The target was a helix-turn-helix domain-containing protein from Burkholderiales.

Target sequence: MANGRRGRSKRDLSREPGGFVAMPWLVMDSTAYLNLSHTARSLLLELARQLRPDNNGQLLASRAHLLKRGWRSADVIDRAKRELLNSELIVETVKGHRPNKASWFAVTWRLLDHHPSYDAGVQSTFRRGAYSQIQNAALSPSDGPKSI

Starting nanobody, numbered sequentially along the chain: QVQLVESGGGLVQAGGSLRLACIASGRTSDIYRMAWFRQAPGKEREFVAAIAWIGNFAYYGESVKGRFTISRDNAKNTVYLQMNRLKPEDTAVYFCAARVRAALFRDSPDYVSFWGQGTQVTVSS

In silico complex, binder last:
């Protein structure tokens, strides 16, 4: 370590140490994202927080995982998940089942990473950017389909 | 199970409009997405439009984009298809469809969980 060691820089003070969540502006400006409830946007952030270079397709949104993240209600989690799936910002890559098999998810603004355990058809039908084709449903202004 | 009942089909002149309705009943809380498909004589069933059961998310087949509008009324468990500027090639039996699973194959009839009986739309030139 000869040539870089005249007094090693202690750290980059321009930002907090560790990683960050990269959320593309195209995603955040899309109709799919803008039509999410605030709760579903929070769940999307929890999924994006898990992203590493090679794990898109193995993201977790189980109750057990989210309880550790401060989520409490199974109904709230399930509804947020259904919103995200309907927005096509995420896809389910492995369908979980009881007793303890969790579902896996991918975000659709990145390529799907390879994994042998994905459900049939997932790898052949995954579409990067799927969320971009989502449009508003035609609504009366007073209580459109996204109301609870 | 989910039952779907369509209405609103009929005969209309080219350039005209129709509004289809589909009433869902049964275990409607299981519905993930509602859709319309159509089938012309001698052709495969074709995706028309889909709407989320929860949230404000819709998408359209390329041949109908800009002319058809899908909507829903939560209080009535009803999905609508407003069809404007109708063309003779829109002539088909229109089917309401419900899916209870996450949509990997949004445009494929193979992953529809429940179908309605169909309603005929005929567009005369």
């Amino acid at each position: 370590m000869a040539n870089g060691r005249r007094g090693r820089s202690k750290r980059d003070l321009s930002r907090e140490p560790g990683g960050f969540v990269a959320m593309p502006w195209l995603v955040m400006d899309s109709t799919a994202y803008l039509n999410l409830s605030h709760t579903a946007r929070s769940l999307l952030l929890e999924l994006a927080r898990q992203l590493r270079p090679d794990n898109n397709g193995q993201l977790l949104a189980s109750r057990a995982h989210l309880l550790k993240r401060g989520w409490r209600s199974a109904d709230v989690i399930d509804r947020a998940k259904r919103e995200l799936l309907n927005s096509e910002l995420i896809v389910e890559t492995v369908k979980g089942h009881r007793p303890n098999k969790a579902s896996w998810f991918a975000v659709t603004w990145r390529l799907l990473d390879h994994h042998p355990s994905y459900d049939a058809g997932v790898q052949s039908t995954f579409r990067r950017g799927a969320y971009s084709q989502i449009q508003n449903a035609a609504l009366s202004p007073s209580d459109g389909p996204k109301s609870i | 199970q989910v039952q779907l009942v369509e209405s609103g089909g009929g005969l209309v002149q080219a350039g005209g409009s129709l509004r289809l309705a589909c009433i869902a009943s049964g275990r409607t809380s299981d519905i993930y997405r509602m859709a319309w498909f159509r089938q012309a004589p001698g052709k495969e069933r074709e995706f028309v439009a889909a709407i989320a059961w929860i949230g404000n998310f819709a998408y359209y087949g390329e041949s109908v984009k800009g002319r058809f509008t899908i909507s829903r009324d939560n209080a009535k468990n009803t999905v609508y298809l407003q069809m404007n500027r109708l063309k003779p090639e829109d002539t088909a039996v229109y089917f309401c469809a419900a899916r209870v699973r996450a949509a990997l194959f949004r445009d494929s009839p193979d992953y529809v969980s429940f179908w309605g009986q169909g309603t005929q739309v005929t567009v005369s030139s």

All structures and changes in binding described here came from computation, not experiment.

## Variant 1: F57V

The CDR2 substitution F57V gave a far poorer predicted binder than the starting design. The phenylalanine had nestled among target residues A32, N35, L36, E83, N86, S87 and I134. Valine reached only N35, N86 and I134, probably leaving much of this pocket empty, and the binder's neighbouring N56 lost its hydrogen bond to target N136. The starting design remained the incumbent.

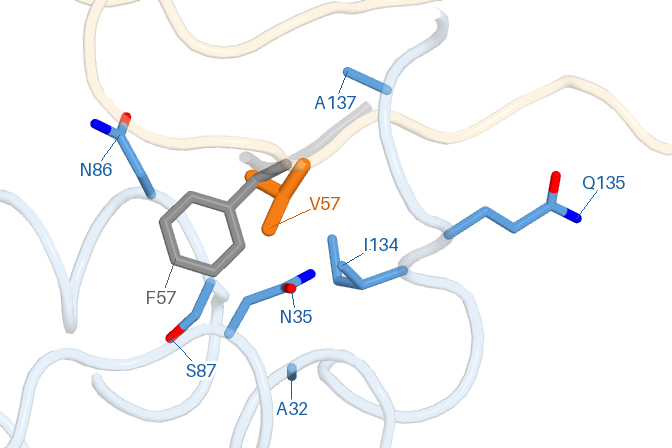
F57V near target N35, N86 and I134, with the old side chain in gray, the new one in orange and target residues in blue. Each close-up shows one of several predicted models, with close polar atoms joined by dashes; a bond that most other predictions lack is treated as absent in the text.

## Variant 2: Y59F, R99M and L104Q

Together, Y59F, R99M and L104Q produced a better predicted binder, and all were carried forward in a new incumbent. In CDR2, F59 settled against target E88, Q133 and I134, which the tyrosine had only grazed. In CDR3, Q104 kept the leucine's contact with target V91, gave up V122, and lay against R127, hydrogen-bonding to its backbone. The binder's F105 and R106 also gained hydrogen bonds nearby, while position 99 made no lasting contact in either form. Closer packing and a better anchored CDR3 were both plausible causes, but no single substitution could be credited.

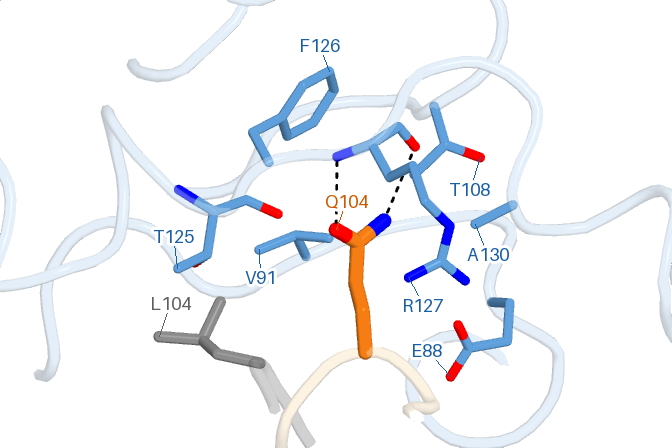
L104Q with target residues including E88, V91, T125 and R127.

## Variant 3: Y32F, I54M and N56Y

Combining Y32F in CDR1 with I54M and N56Y in CDR2 made a poorer predicted binder. F32 touched target L85 and N86 without the tyrosine's hydrogen bonds to them. M54 contacted target R79 in place of R82. Y56 lay against target N35, A137 and L139, but lacked the asparagine's side-chain hydrogen bonds to N136 and the A137 backbone. This variant alone could not show which change was costly.

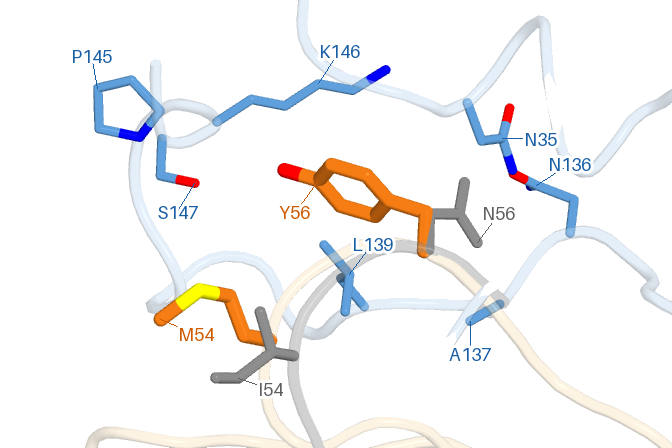
N56Y and I54M, shown with target N35, N136, A137 and L139.

## Variant 4: N56I

With N56I alone, the nanobody was a poorer predicted binder than the incumbent. Isoleucine kept the main-chain hydrogen bond to target N35 and made nonpolar contact with A137 and L139. Although similar to asparagine in size, it had no amide to bond with target N136 or the backbone of A137. The added packing apparently did not repay the loss of those bonds.

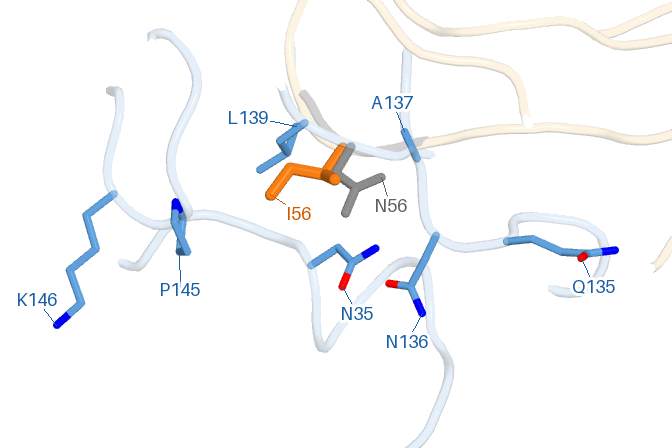
N56I beside target N35, N136, A137 and L139.

## Variant 5: R106Y

A far poorer predicted binder resulted from R106Y in CDR3. The arginine had hydrogen-bonded to the backbone of target T125, despite lying near the like charge of R127. Tyrosine only brushed target E88, R127 and Q133, and the binder's F105 lost its backbone bond to R127. A long, flexible hydrogen-bond donor seemed to suit this spot better than a rigid ring.

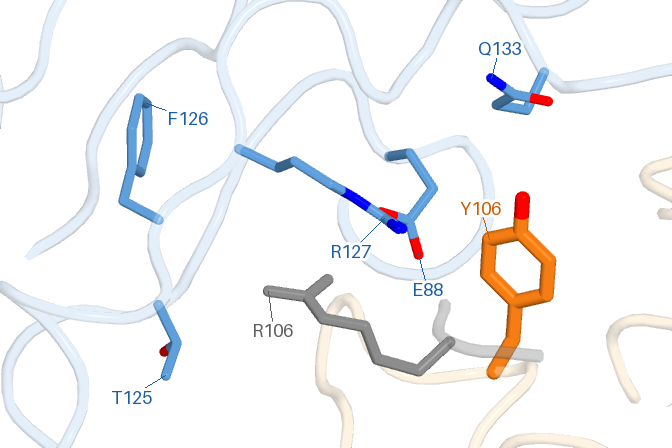
R106Y among target E88, T125, R127 and Q133.

## Variant 6: F57L

F57L yielded a much poorer predicted binder. Leucine retained contact with target N35, S87 and I134 but not with A32, L36 or N86, and the binder's N56 came away from target N35. Hydrophobicity alone was evidently insufficient, which suggested that the pocket needed the breadth and flat shape of the ring.

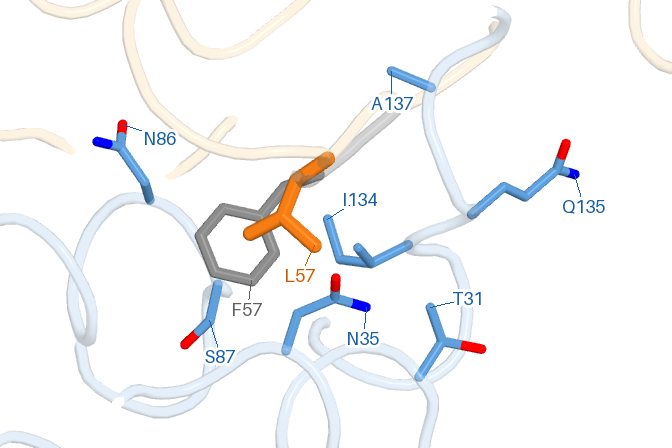
F57L with target N35, N86, S87 and I134.

## Variant 7: A52Y, I54M and F57Y

The variant carrying A52Y, I54M and F57Y, all in CDR2, was a far poorer predicted binder. Y52 reached beyond the alanine's contact with target N86 to touch I134 and hydrogen-bond to E88, while M54 rested against R82 and N86. Y57 bonded to the backbone of target A32 but lost L36, and the binder's N56 lost its bonds to target N35 and N136. The added bulk may have crowded the loop out of its fit, though the substitutions could not be judged separately.

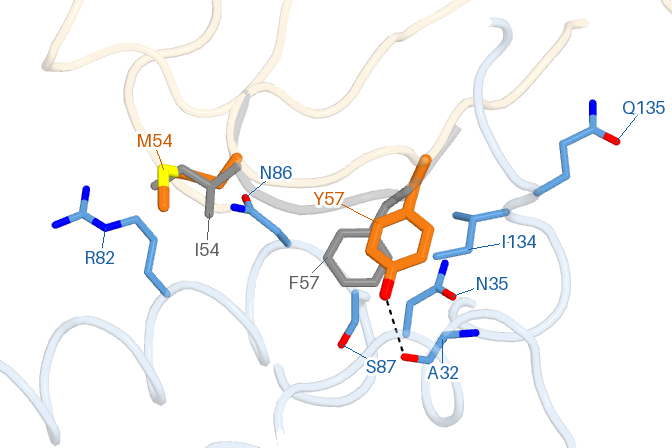
F57Y and I54M near target A32, N35, R82, N86 and I134.

## Variant 8: A58F, F59Y and F105Y

Introducing A58F, F59Y and F105Y also left a much poorer predicted binder. F58 kept its main-chain pairing with target Q135 and added contact with N136. The restored Y59 bonded to the backbone of target N86 but withdrew from E88 and Q133. In CDR3, Y105 engaged target T125 and R127, without the backbone bonds that F105 had made to E88 and R127. The whole nanobody shifted on the target, so the loss may have reflected a disturbed overall fit.

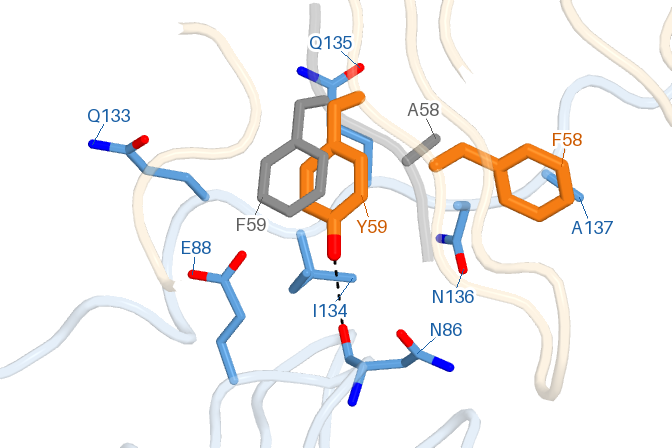
A58F and F59Y alongside target N86, E88 and Q133 through A137.

## Variant 9: F57I

F57I made the nanobody a far poorer predicted binder. Of the pocket lining, isoleucine touched only target N35 and I134, and the binder's N56 again lost its bond to target N136. Valine, leucine and isoleucine had now all unsettled this neighbour, suggesting that the ring both filled the pocket and helped to position CDR2.

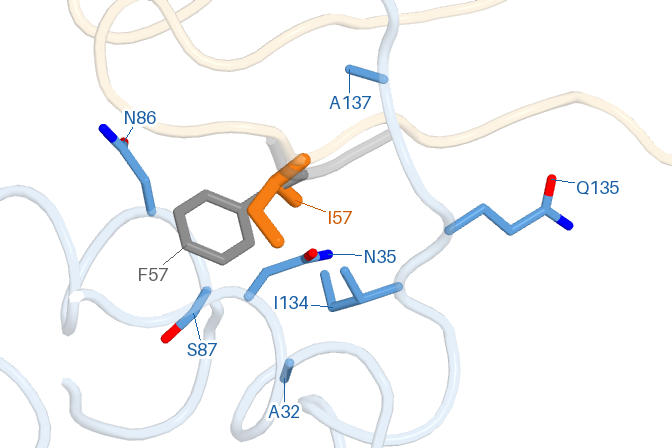
F57I amid target A32, N35, N86, S87 and I134.

## Variant 10: A58L

The A58L variant was a poorer predicted binder. Its main-chain bond to target Q135 survived, but the alanine's contact with A137 did not. The binder's I51 also lost touch with target A137, and its N56 lost hydrogen bonds to N136 and A137. A small side chain at position 58 probably allowed this target loop to lie close against CDR2.

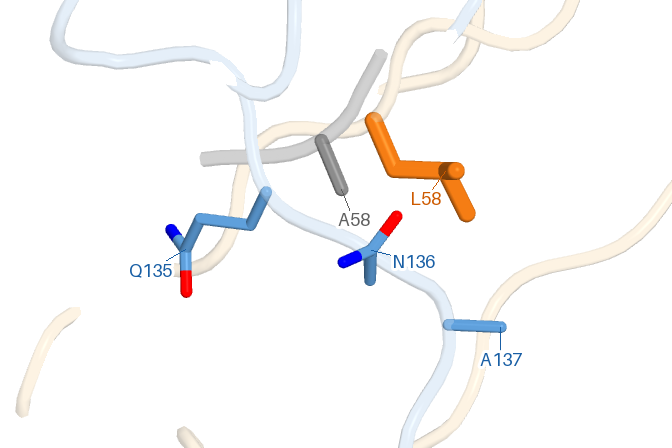
A58L next to target Q135, N136 and A137.

## Variant 11: F105G

Removing a CDR3 ring through F105G gave a poorer predicted binder. F105 had bonded to target E88 and R127 through its main chain. Glycine could in principle have done the same, yet it made no persistent contact, and the binder's R106 lost its bond to target T125. The phenylalanine may have served mainly to hold the loop in shape.

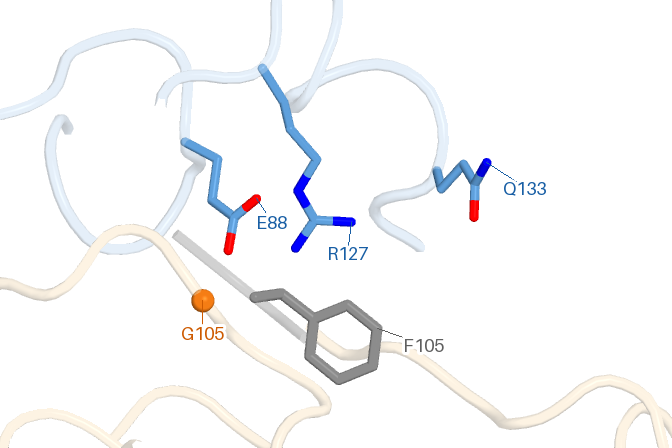
F105G with target E88, R127 and Q133.

## Variant 12: Y32W, F59W and F105N

Y32W, F59W and F105N together amounted to a poorer predicted binder. W32 leaned on target R82 and L85 but left N86, while W59 touched the same target residues as F59 had. N105 contacted target T125 and lacked the backbone bonds to E88 and R127. The binder's R106 traded its T125 bond for a salt bridge with target E88. The CDR3 rearrangement was a possible cause, but either tryptophan could have contributed.

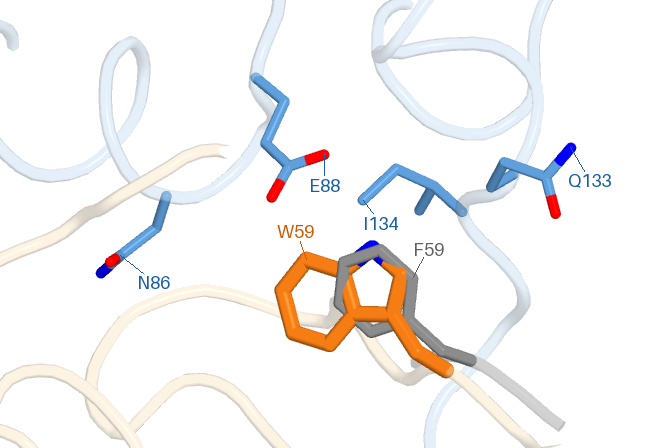
F59W beside target N86, E88, Q133 and I134.

## Variant 13: R106L

R106L produced a poorer predicted binder. Leucine could not replace the arginine's hydrogen bond to the target T125 backbone and found no stable partner, while the binder's F59 lost contact with target E88. As with tyrosine, any relief from repulsion by target R127 appeared to be outweighed by the lost polar anchor.

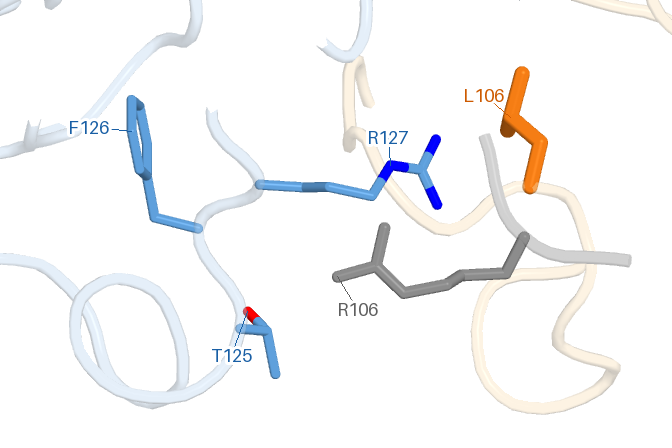
R106L near target T125, F126 and R127.

## Variant 14: N56Y, F105A and R106Y

A much poorer predicted binder emerged from N56Y, F105A and R106Y. Y56 lay against target N35 and L139 without the bonds to N136 and A137. A105 had no enduring contact, and Y106 touched target Q133 instead of bonding to T125. Hydrogen bonds were thus stripped from both CDR2 and CDR3, although R106Y alone had already caused a large predicted loss.

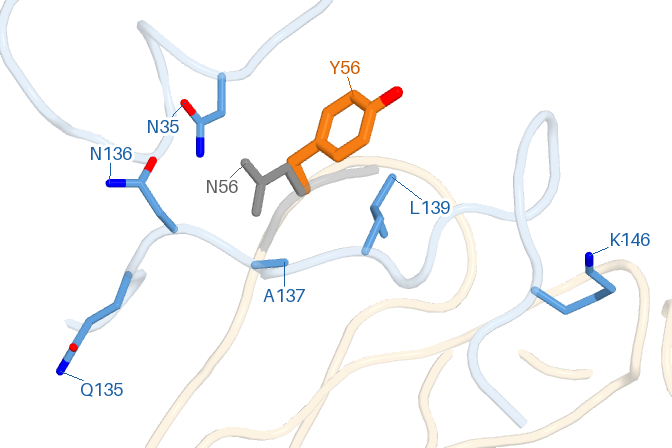
N56Y among target N35, N136, A137 and L139.

## Variant 15: Q104R

With Q104R, the result was a poorer predicted binder. Glutamine had contacted target V91 and R127 and bonded to the R127 backbone, whereas arginine touched only V122. The binder's F105 and R106 also lost the hydrogen bonds gained in variant 2. This supported the idea that a neutral amide here helped to seat CDR3, where a longer, positive side chain may have been unwelcome near target R127.

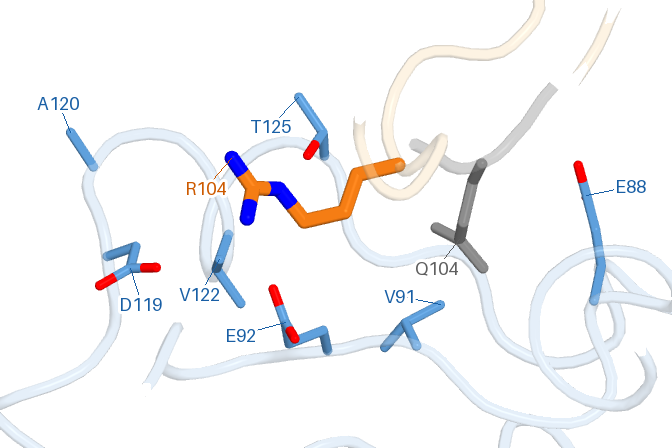
Q104R with target residues including E88, V91, V122 and T125.

## Variant 16: Y32F

On its own, Y32F gave a better predicted binder and became the incumbent. The tyrosine had hydrogen-bonded to target N86 and the backbone of L85, while phenylalanine simply rested against both residues of that helix. The contacts did not fully explain the gain, but those bonds may not have repaid the cost of removing water from the hydroxyl. In hindsight, the loss in variant 3 probably came from I54M, N56Y or both.

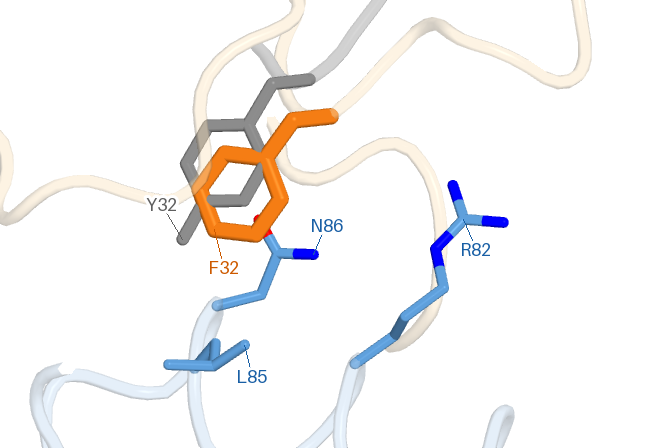
Y32F beside target R82, L85 and N86.

## Variant 17: S29Q, I54D and F57Y

Applying S29Q, I54D and F57Y to the new incumbent made a far poorer predicted binder. In CDR1, Q29 lost the serine's faint contact with target R82. D54 replaced the isoleucine's packing against R82 with a salt bridge, and Y57 lost target L36 and E83. The nanobody shifted, and its Q104 and F105 lost hydrogen bonds. Both variants containing Y57 had lost L36, hinting that the pocket accommodated a hydroxyl badly, but F57Y was never tested alone.

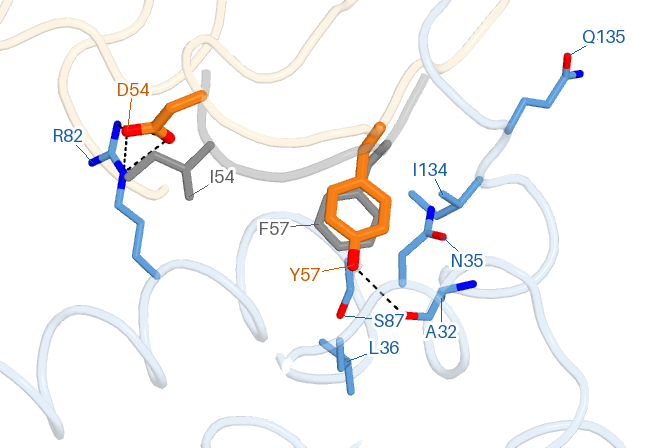
F57Y and I54D with target A32, N35, L36, R82 and I134.

## Variant 18: I51G

The CDR2 substitution I51G left a poorer predicted binder, and the incumbent stood. Isoleucine had supplied a nonpolar surface for target A137, which glycine could not provide. Glycine may also have loosened the strand leading into the CDR2 loop.

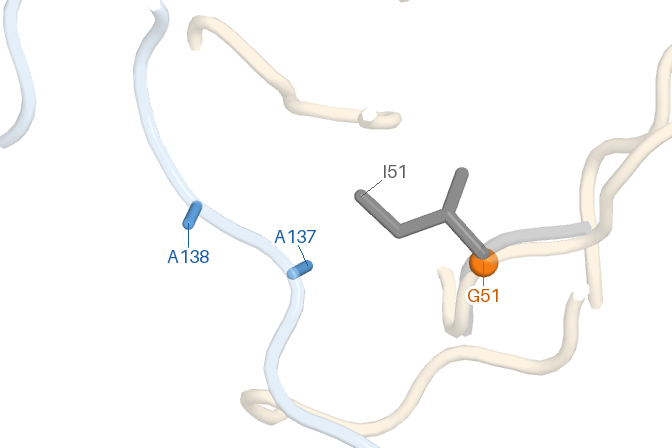
I51G near target A137 and A138.

## What the predictions favored

The best design was variant 16, which carried Y32F, Y59F, R99M and L104Q and was a far better predicted binder than the starting nanobody.

Final sequence: QVQLVESGGGLVQAGGSLRLACIASGRTSDIFRMAWFRQAPGKEREFVAAIAWIGNFAFYGESVKGRFTISRDNAKNTVYLQMNRLKPEDTAVYFCAAMVRAAQFRDSPDYVSFWGQGTQVTVSS

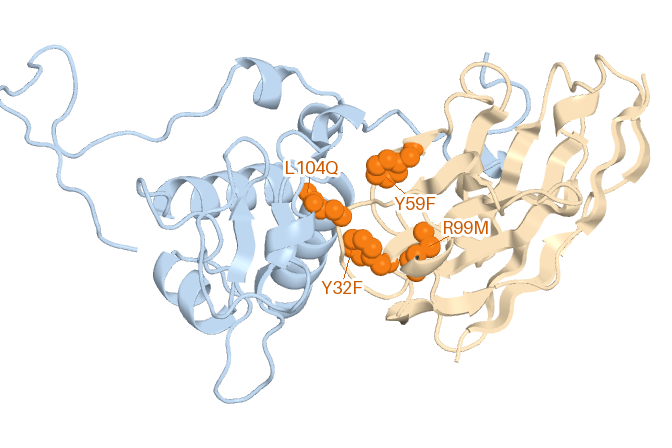
The final complex, with the target in pale blue, the binder in pale orange and the side chains that differ from the start as orange spheres.

The predictions favored a closely fitted CDR2 built around F57, whose ring filled the pocket between target A32, N35, L36, E83, N86, S87 and I134. Beside it, they favored a hydrogen-bonding amide at binder position 56, a small side chain at 58 and a hydrophobic one at 51. These held the target loop from Q135 to A137, while the binder's framework paired with the backbone of target A138 and S140.

Phenylalanine was preferred at binder position 32, against target L85 and N86. It also fitted at 59, against target E88 and I134, although its benefit there was never isolated. In CDR3, the predictions favored glutamine at 104, phenylalanine at 105 and arginine at 106, which together hydrogen-bonded to target E88, T125 and R127.

The changes to avoid were aliphatic replacements for F57, extra bulk at 58, glycine at 51 or 105, arginine at 104, and the loss of the polar side chains at 56 and 106. New hydrogen bonds or salt bridges did not rescue predicted binding in variants that disturbed the existing fit of CDR2 or CDR3.